# Nanobody substitutions against an HTH HARE-type domain-containing protein

Target, an HTH HARE-type domain-containing protein from Lentisphaerota: MKESEIRKIIFQTMETHLELQLRAIRQMIGTEELPPPVRIKRGLRKDSLVDLSVKILEDAGEPLHLNQISKTLMEKYGRVADRDSLASSLGKKAKDGELLVMKGGGVFDLKRKAVRK

Starting nanobody, numbered sequentially rather than by an antibody scheme: QVQLVESGGGSVQAGGSLRLSCAASGSISSFDVLAWFRQAPGKGREGVAVIYGDTATTDAVKGRFTISQDNAKNTLYLQMNSLKPEDTAMYYCAATRLRRGYPVNLWGGEADYWGQGTQVTVSS

Computed backbone of the complex, before any changes:
Amino acid sequence: MKESEIRKIIFQTMETHLELQLRAIRQMIGTEELPPPVRIKRGLRKDSLVDLSVKILEDAGEPLHLNQISKTLMEKYGRVADRDSLASSLGKKAKDGELLVMKGGGVFDLKRKAVRK
Amino acid sequence: QVQLVESGGGSVQAGGSLRLSCAASGSISSFDVLAWFRQAPGKGREGVAVIYGDTATTDAVKGRFTISQDNAKNTLYLQMNSLKPEDTAMYYCAATRLRRGYPVNLWGGEADYWGQGTQVTVSS
């Protein structure tokens, strides 16, 4: 990493800390109860987007387009993700062939397991 | 560096309507997610309405609140109809740019940029 890039990261970090301090001061004097402008949580929950998408397909009982899965993730579970990332994650799971199948055109369905013997 | 400023709050009787506005200093179209949140006294902040390609609202306001944006005016709106006393809260607009592998938890109050809030008070 170049020295100029390191300096930029340091100053950006300092800017974030100063803004958080300013918001904290405003909260102490009773003028603001807003969260900091920095994203507070970034990680995935224990229930992954794929897991929630499987639940959505189970509840629907029919194939759903990615747009509908994304909308239901947002409405029911409050989860929003980059659409390409969601498509990639579901697509990878469909290639596994364990839980999901891709029907084409961005449509996903649950994989039916065959009964053996 | 993006500033969001809410307006349009106030006092109204139950059954009334208000339209909230959120003016942005940067281009509102550069964000992937635009949302309204609210925080009632003694409660945590909760999502109310969101735009991410399509729109959605929580069940509590479904059919009563409508989120919209006007890119030409660089403004996010929340149309609030059939207001109830339980809608009394500080309302915040928020904006986020999504990153690959980093989903946003709206119910957890996650956003990149926040406004200062505008108070909505609904009396019975």
């Amino acid at each position: 990493m170049k020295e100029s890039e390191i300096r930029k990261i340091i100053f950006q970090t300092m800017e974030t800390h100063l803004e958080l301090q300013l918001r904290a001061i405003r909260q102490m004097i009773g003028t603001e109860e807003l969260p900091p402008p920095v994203r507070i949580k970034r990680g995935l929950r224990k229930d992954s987007l794929v897991d929630l998408s499987v639940k959505i397909l189970e509840d629907a009982g029919e194939p759903l387009h990615l747009n509908q899965i994304s909308k239901t993730l947002m409405e029911k579970y409050g989860r929003v993700a980059d659409r390409d990332s969601l498509a990639s994650s579901l697509g990878k799971k469909a290639k596994d062939g364990e839980l999901l199948v891709m029907k084409g055109g961005g449509v996903f369905d649950l994989k039916r397991k065959a009964v053996r013997k | 560096q993006v500033q969001l400023v809410e307006s349009g709050g106030g006092s109204v009787q139950a059954g009334g309507s208000l339209r909230l506005s959120c003016a942005a200093s940067g281009s509102i179209s550069s964000f992937d997610v635009l949302a309204w949140f609210r925080q009632a006294p003694g409660k945590g902040r909760e999502g109310v309405a969101v735009i991410y390609g399509d729109t959605a609202t929580t069940d509590a306001v479904k059919g009563r609140f409508t989120i919209s944006q006007d890119n030409a005016k660089n403004t996010l709106y929340l149309q609030m109809n059939s207001l109830k006393p339980e809608d009394t809260a500080m309302y915040y607009c928020a904006a986020t740019r999504l990153r690959r592998g980093y989903p946003v938890n709206l119910w957890g109050g996650e956003a990149d940029y926040w406004g200062q809030g505008t108070q909505v008070t609904v009396s019975s």

All structures and effects here are computed, with each outcome judged by a model's score for the interface and nothing measured in a lab.

## CDR3 and the target's Gly78–Asp82 loop

Step 1. The template, meaning the best design so far, is initially the starting nanobody. What do p.Arg100Glu and p.Leu106Gly in its CDR3 do?

Prediction: The variant ranks far lower and cannot be placed reliably on the target. Binder Leu106 rests against target Gly78 and Val80, and glycine removes that side chain. Binder Arg100 grazes target Asp82, Asp84 and Ser85, an acidic patch that could repel glutamate. Either substitution might be responsible.

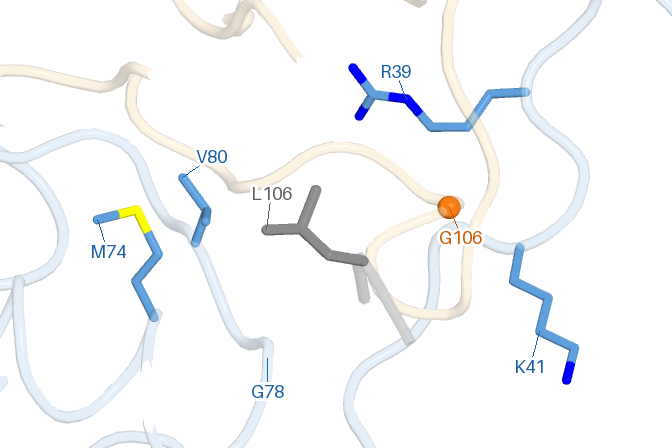
The p.Leu106Gly variant is overlaid on the earlier pose near target Gly78 and Val80, with the old side chain gray, the new orange and target residues blue. The close-ups each come from a single predicted structure, whose polar contacts are dashed; only those that persist from model to model count as bonds in the text.

Step 2. How does the template respond to p.Gly109Asn with p.Asp112Val, later in CDR3?

Prediction: Predicted binding is greatly reduced, and no dependable complex emerges. Neither original residue touches the target consistently, so contacts do not explain this. Losing glycine's flexibility or aspartate's charge might alter the loop's shape.

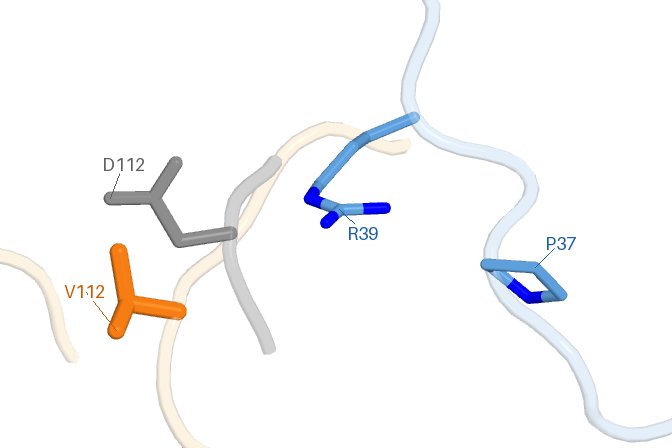
Substitution p.Asp112Val is shown with target Pro37 and Arg39.

Step 3. What follows from p.Leu98Asp and p.Tyr102Ser in CDR3?

Prediction: This design is far inferior by the score, with its placement unresolved. Binder Leu98 lies against target Val80, Ala81 and Asp82, where aspartate would bring a charge to nonpolar side chains and another acid. That is a plausible cause, though binder Tyr102, which has no regular target partner, changes too.

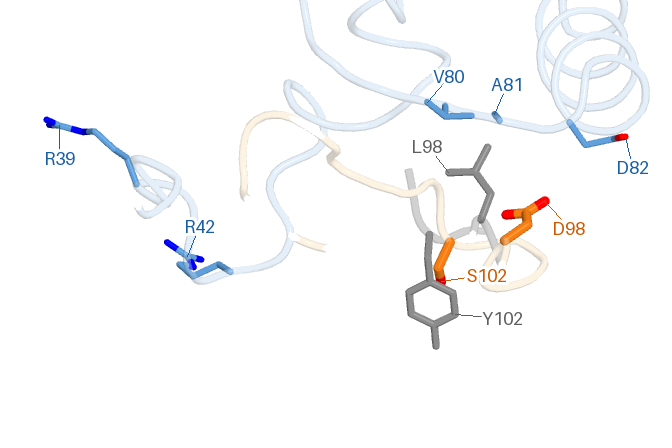
Substitutions p.Leu98Asp and p.Tyr102Ser appear with target Arg39, Arg42, Val80, Ala81 and Asp82.

Step 4. Where do p.Val104Tyr and p.Leu106Val, both in CDR3, leave the design?

Prediction: It ranks higher and becomes the template. Binder positions 104 and 106 keep their backbone hydrogen bonds to target Val80 and Gly78, respectively. The smaller Val106 still meets Val80 but no longer nestles against Gly78. The nanobody repositions, and its Tyr52 loses contact with target Ala81 and a hydrogen bond to Arg83. These losses do not explain the gain, which cannot be assigned to either substitution alone.

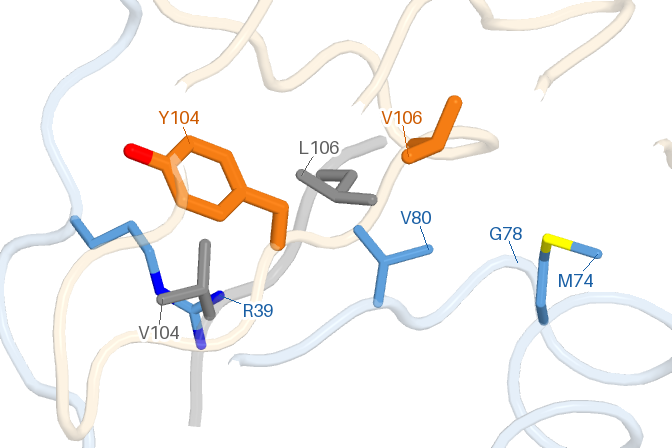
Substitutions p.Val104Tyr and p.Leu106Val are drawn with target Met74, Gly78 and Val80.

Step 5. What is expected of p.Pro103Leu with p.Asp112Ile in CDR3?

Prediction: The variant is expected to be a much weaker binder, and the model finds no convincing arrangement. Binder Pro103 touches target Leu49, and its rigid ring may also position the neighboring backbone for hydrogen bonding. Asp112 has no lasting contact, but its replacement could matter as well.

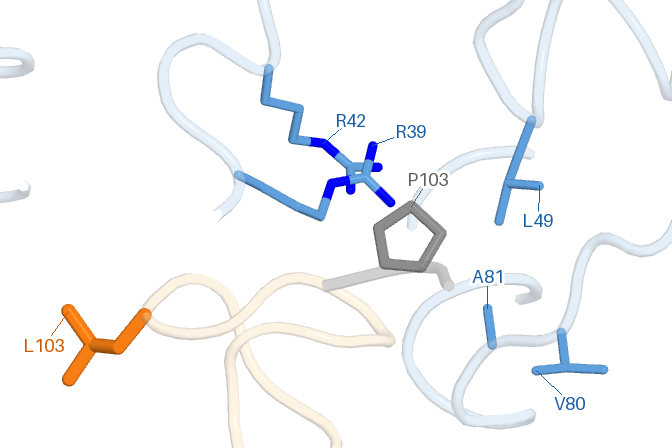
The p.Pro103Leu variant is overlaid on the earlier pose near target Leu49, Val80 and Ala81.

## The C-terminal side of CDR3

Step 6. What does p.Asp112Glu do alone?

Prediction: Predicted binding is essentially unchanged, and the template keeps aspartate. Neither acid engages the target consistently. Glutamate preserves the charge, and its extra length appears to be tolerated.

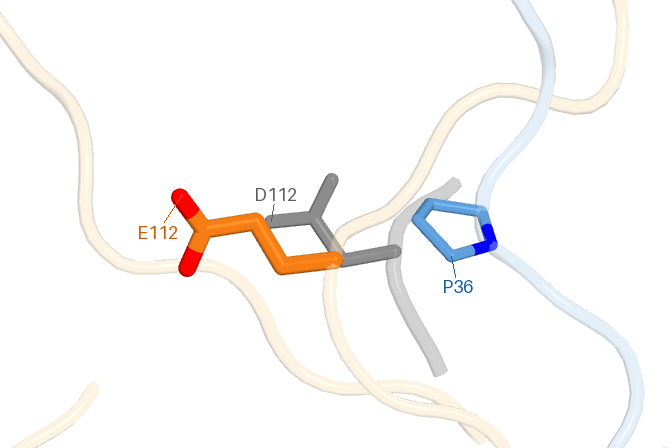
Substitution p.Asp112Glu is shown with target Pro36.

Step 7. And p.Asp112Thr alone?

Prediction: It is predicted to bind far worse, with no trustworthy pose. No direct contact accounts for this, but the contrast with glutamate suggests that binder position 112 needs an acid, perhaps to organize CDR3. Losing that charge could also have contributed in steps 2 and 5.

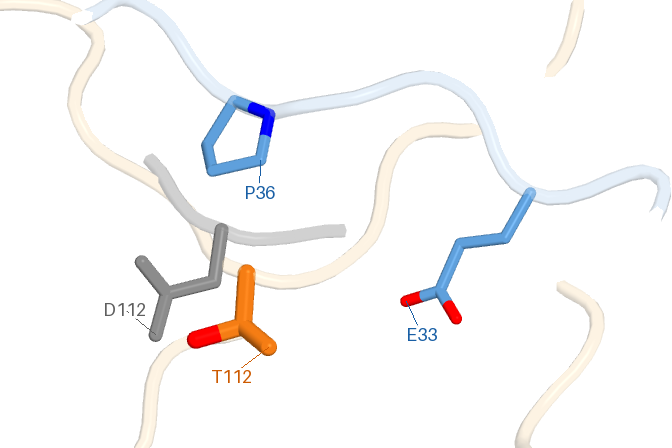
The p.Asp112Thr variant is overlaid on the earlier pose near target Glu33 and Pro36.

Step 8. How does p.Gly109Ser fare by itself?

Prediction: It ranks far below the template. Binder Gly109 brushes target Pro37, whereas serine finds no regular partner, and the nanobody moves. Binder Tyr104 and Val106 gain contacts with target Val80 and Gly78, but three binder–target pairs separate: Val33–Val80, Trp107–Tyr77 and the Asp54–Lys71 salt bridge. The loop may need a backbone conformation that glycine adopts most easily, which would also fit step 2.

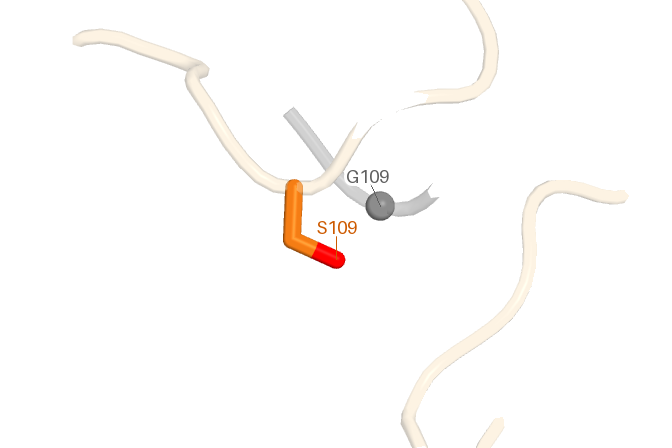
For p.Gly109Ser, the old binder is overlaid on the new pose, with no target residue near enough to draw.

## CDR2 and the target helix at Lys71

Step 9. What happens when p.Asp54Ser in CDR2 accompanies p.Asp112Glu?

Prediction: Predicted binding is improved, and both substitutions enter the template. Binder Asp54 forms a salt bridge with target Lys71 but also sits near the like-charged Glu75. In the adjusted pose, neutral Ser54 only skims Lys71, Met74 and Glu75, while binder Glu112 grazes target Val38. Since p.Asp112Glu alone made little difference, serine probably drives the gain, perhaps because relieving repulsion outweighs losing the bridge.

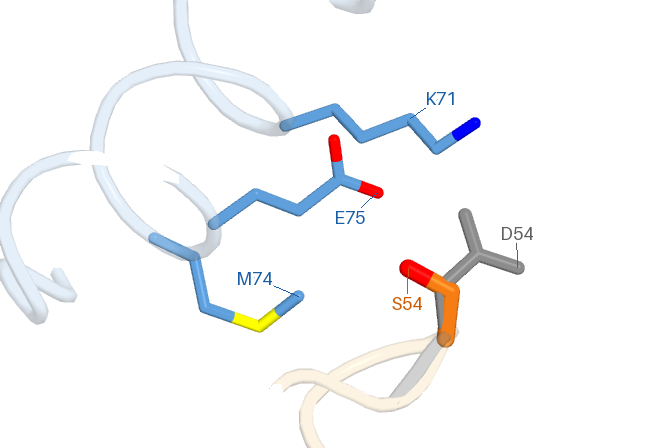
For p.Asp54Ser, the old binder is overlaid on the new pose beside target Lys71, Met74 and Glu75.

## The edges of the CDR3 interface

Step 10. What is the effect of p.Arg100Tyr with p.Glu110Lys?

Prediction: The pair is inferior by the score. Binder Arg100 makes a salt bridge to target Asp84 in this template, while tyrosine simply leans on Asp84 and Ser85. Binder Glu110 lightly touches target Lys41, and lysine loses that contact, possibly through repulsion. As the complex rearranges, binder Tyr104 and Val106 gain the same contacts as in step 8, but Val33 leaves target Val80 and Trp107 leaves Tyr77 and Gly78. Either charge change could contribute.

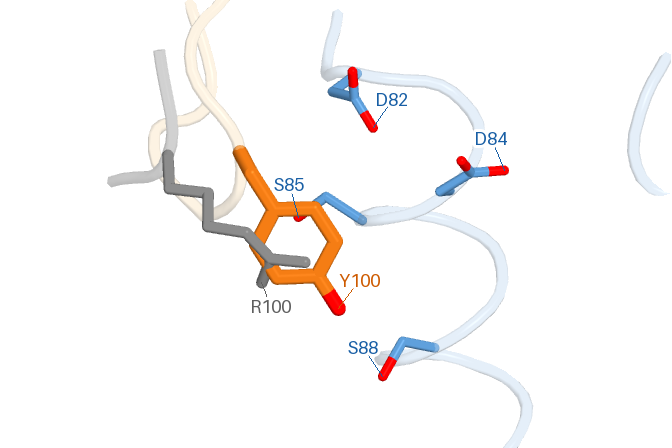
For p.Arg100Tyr, the old binder is overlaid on the new pose beside target Asp82, Asp84, Ser85 and Ser88.

Step 11. How do p.Tyr102Trp and p.Glu110Trp compare with the template?

Prediction: They rank far lower, and the binding position becomes uncertain. Binder Tyr102 has no persistent target contact and Glu110 only a glancing one with target Lys41, so lost contacts explain little. Two bulky rings may crowd the loop.

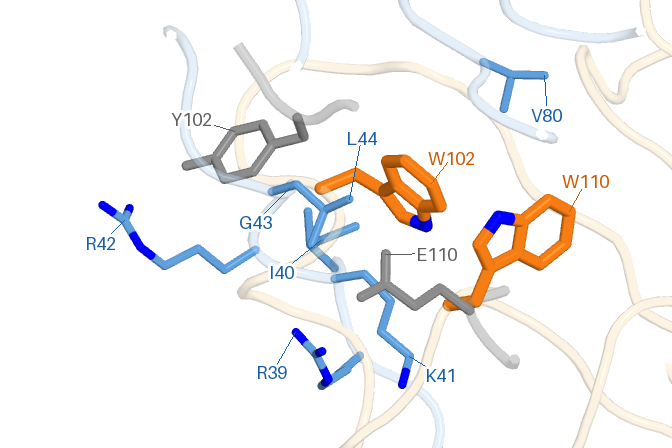
The p.Tyr102Trp, p.Glu110Trp variant is overlaid on the earlier pose near target Arg39, Lys41, Arg42 and Val80.

## Around target Val80

Step 12. What does p.Thr96Ile, at the start of CDR3, do?

Prediction: The design is expected to be a stronger binder and becomes the template. Binder Thr96 has no consistent target contact, whereas isoleucine just reaches target Val80 as the pose adjusts. Replacing a hydroxyl with a larger hydrocarbon group may extend the nonpolar surface around Val80, though so light a contact may not be the whole explanation.

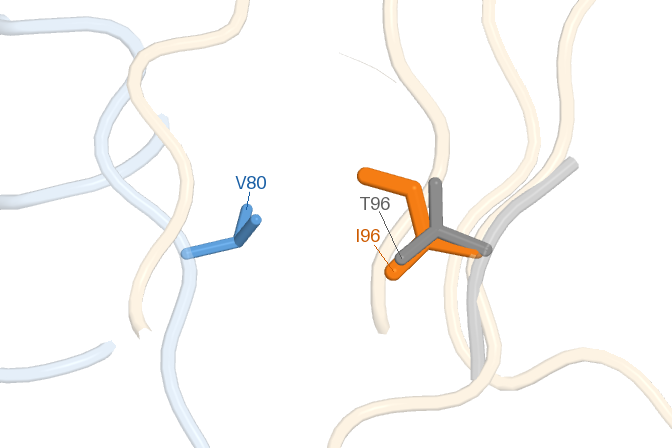
For p.Thr96Ile, the old binder is overlaid on the new pose beside target Val80.

Step 13. What comes of p.Val33Glu in CDR1 together with p.Arg100Lys?

Prediction: Predicted binding is sharply reduced, with no reliable complex. Binder Val33 sits against target Val80, where glutamate would put a charge beside a hydrophobic group. Lysine keeps the charge of binder Arg100, which here only skirts target Asp82, Ser85 and Ser88. Glu33 is the likelier cause, but it is not tested alone.

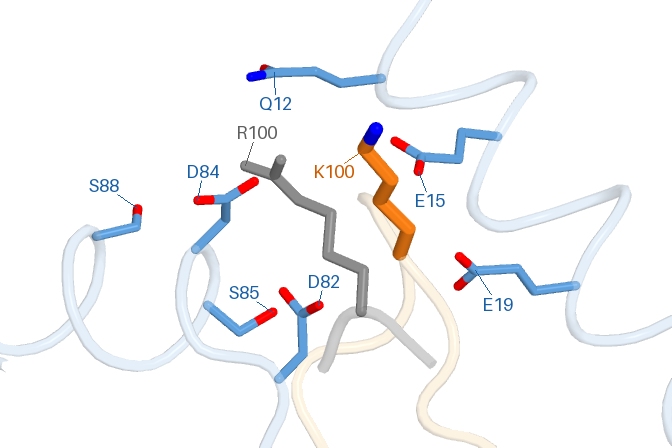
The variant carrying p.Arg100Lys is overlaid on the earlier pose near target Asp82, Asp84, Ser85 and Ser88.

Step 14. How does the design respond to p.Trp107Tyr in CDR3?

Prediction: It is predicted to bind much worse and has no well-defined placement. Binder Trp107 covers target Tyr77 and Gly78. This single substitution suggests that being aromatic is insufficient, and that the broad double ring of tryptophan matters.

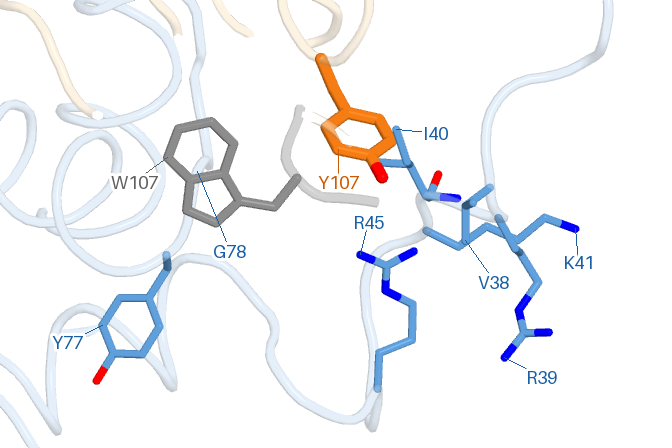
The p.Trp107Tyr variant is overlaid on the earlier pose near target Arg39, Ile40, Tyr77 and Gly78.

Step 15. What about p.Leu98Val with p.Tyr104Phe?

Prediction: The result is far inferior by the score. Binder Val98 still meets target Val80, Ala81 and Asp82, and Phe104 keeps the backbone bond to Val80 while adding contact with it. However, the nanobody settles differently, separating its Val33 from target Val80 and its Trp107 from Tyr77. Those same losses accompany the declines in steps 8 and 10, suggesting that overall seating matters more than an added local contact. The two substitutions' effects cannot be separated.

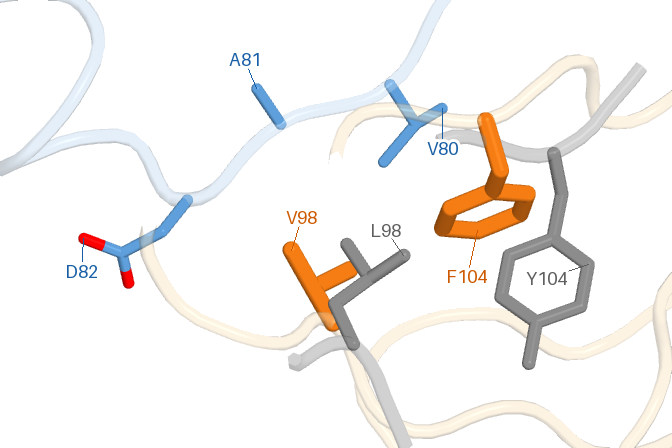
For p.Leu98Val and p.Tyr104Phe, the old binder is overlaid on the new pose beside target Val80, Ala81 and Asp82.

## Around target Gly78 and Arg79

Step 16. What do p.Asn105Asp and p.Glu110Asp in CDR3 do?

Prediction: Predicted binding is about the same, so the template stands. Binder Asp105 keeps asparagine's contact with target Arg79 and adds a salt bridge to Lys46 in a shifted pose. Neither acid at binder position 110 holds a target contact here. The new bridge brings no evident net benefit, perhaps because exposed charges already interact well with water.

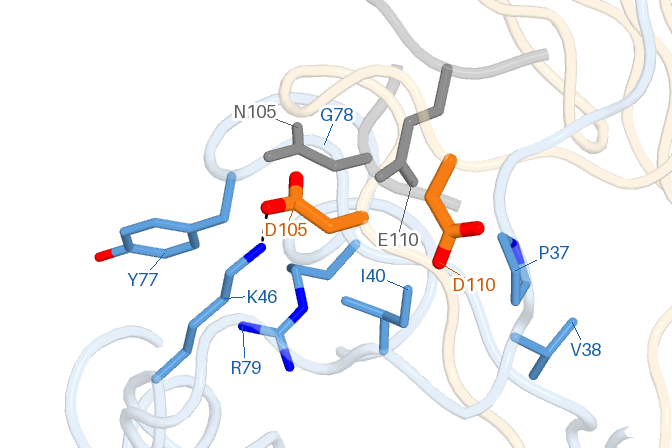
Substitutions p.Asn105Asp and p.Glu110Asp appear with target Lys46, Tyr77, Gly78 and Arg79.

Step 17. Where does p.Asn105Ser with p.Glu112Leu rank?

Prediction: It ranks far lower, without a credible pose. Serine may be too short to reproduce binder Asn105's contact with target Arg79. Binder Glu112 has no regular target partner, yet step 7 suggests that removing its charge could suffice to cause the drop.

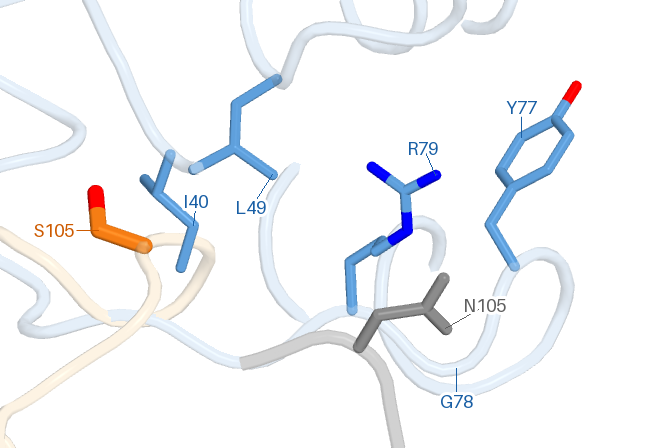
The variant carrying p.Asn105Ser is overlaid on the earlier pose near target Leu49, Tyr77, Gly78 and Arg79.

Step 18. What is the outcome of p.Tyr102Ala with p.Val106Tyr?

Prediction: A much weaker binder is expected, and its placement is undetermined. Binder Val106 touches target Val80 and bonds to the Gly78 backbone, where tyrosine may be too large. Binder Tyr102 lacks a stable target contact but might support the loop. Every variant replacing it ranks far lower, though always with a second substitution.

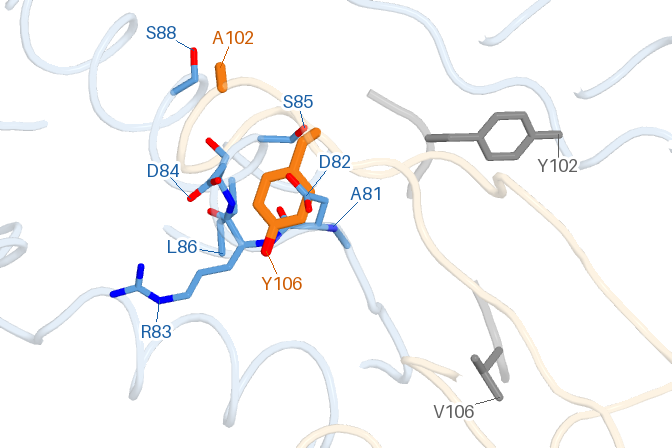
The p.Val106Tyr, p.Tyr102Ala variant is overlaid on the earlier pose near target Ala81, Asp82, Arg83 and Ser85.

## The whole interface

The best design is the template from step 12, carrying p.Asp54Ser, p.Thr96Ile, p.Val104Tyr, p.Leu106Val and p.Asp112Glu. It ranks far higher than the start, and its predicted interface is moderately confident.

Final nanobody: QVQLVESGGGSVQAGGSLRLSCAASGSISSFDVLAWFRQAPGKGREGVAVIYGSTATTDAVKGRFTISQDNAKNTLYLQMNSLKPEDTAMYYCAAIRLRRGYPYNVWGGEAEYWGQGTQVTVSS

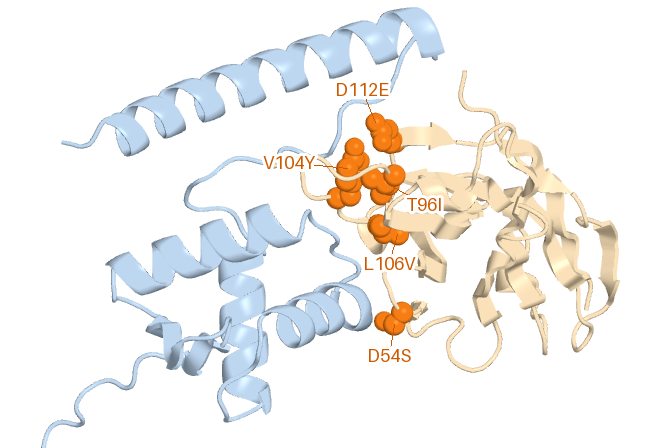
The final complex shows the target in pale blue, the binder in pale orange and side chains that differ from the start as orange spheres.

The predictions favor a binder built around the target's Gly78–Asp82 loop. Binder Tyr104 and Val106 hold it through backbone hydrogen bonds, while Val33, Tyr52, Leu98 and Val106 surround target Val80, with isoleucine preferred to threonine nearby at binder position 96. Binder Trp107 covers target Tyr77 and Gly78, Asn105 meets Arg79, Pro103 meets Leu49, and the Gly101 backbone bonds to Ser85. In CDR2, Tyr52 bonds to the target Ala81 backbone and joins Val50 against Met74, Ala56 touches Glu75, and a small neutral residue appears to suit position 54.

The predictions also favor keeping the binder's tryptophan at 107, glycine at 109 and an acid at 112, the last two despite little target contact. On the less certain evidence of paired substitutions, they favor retaining Arg100, Tyr102 and Pro103, and avoiding acids at 33 or 98 and either glycine or a bulky ring at 106.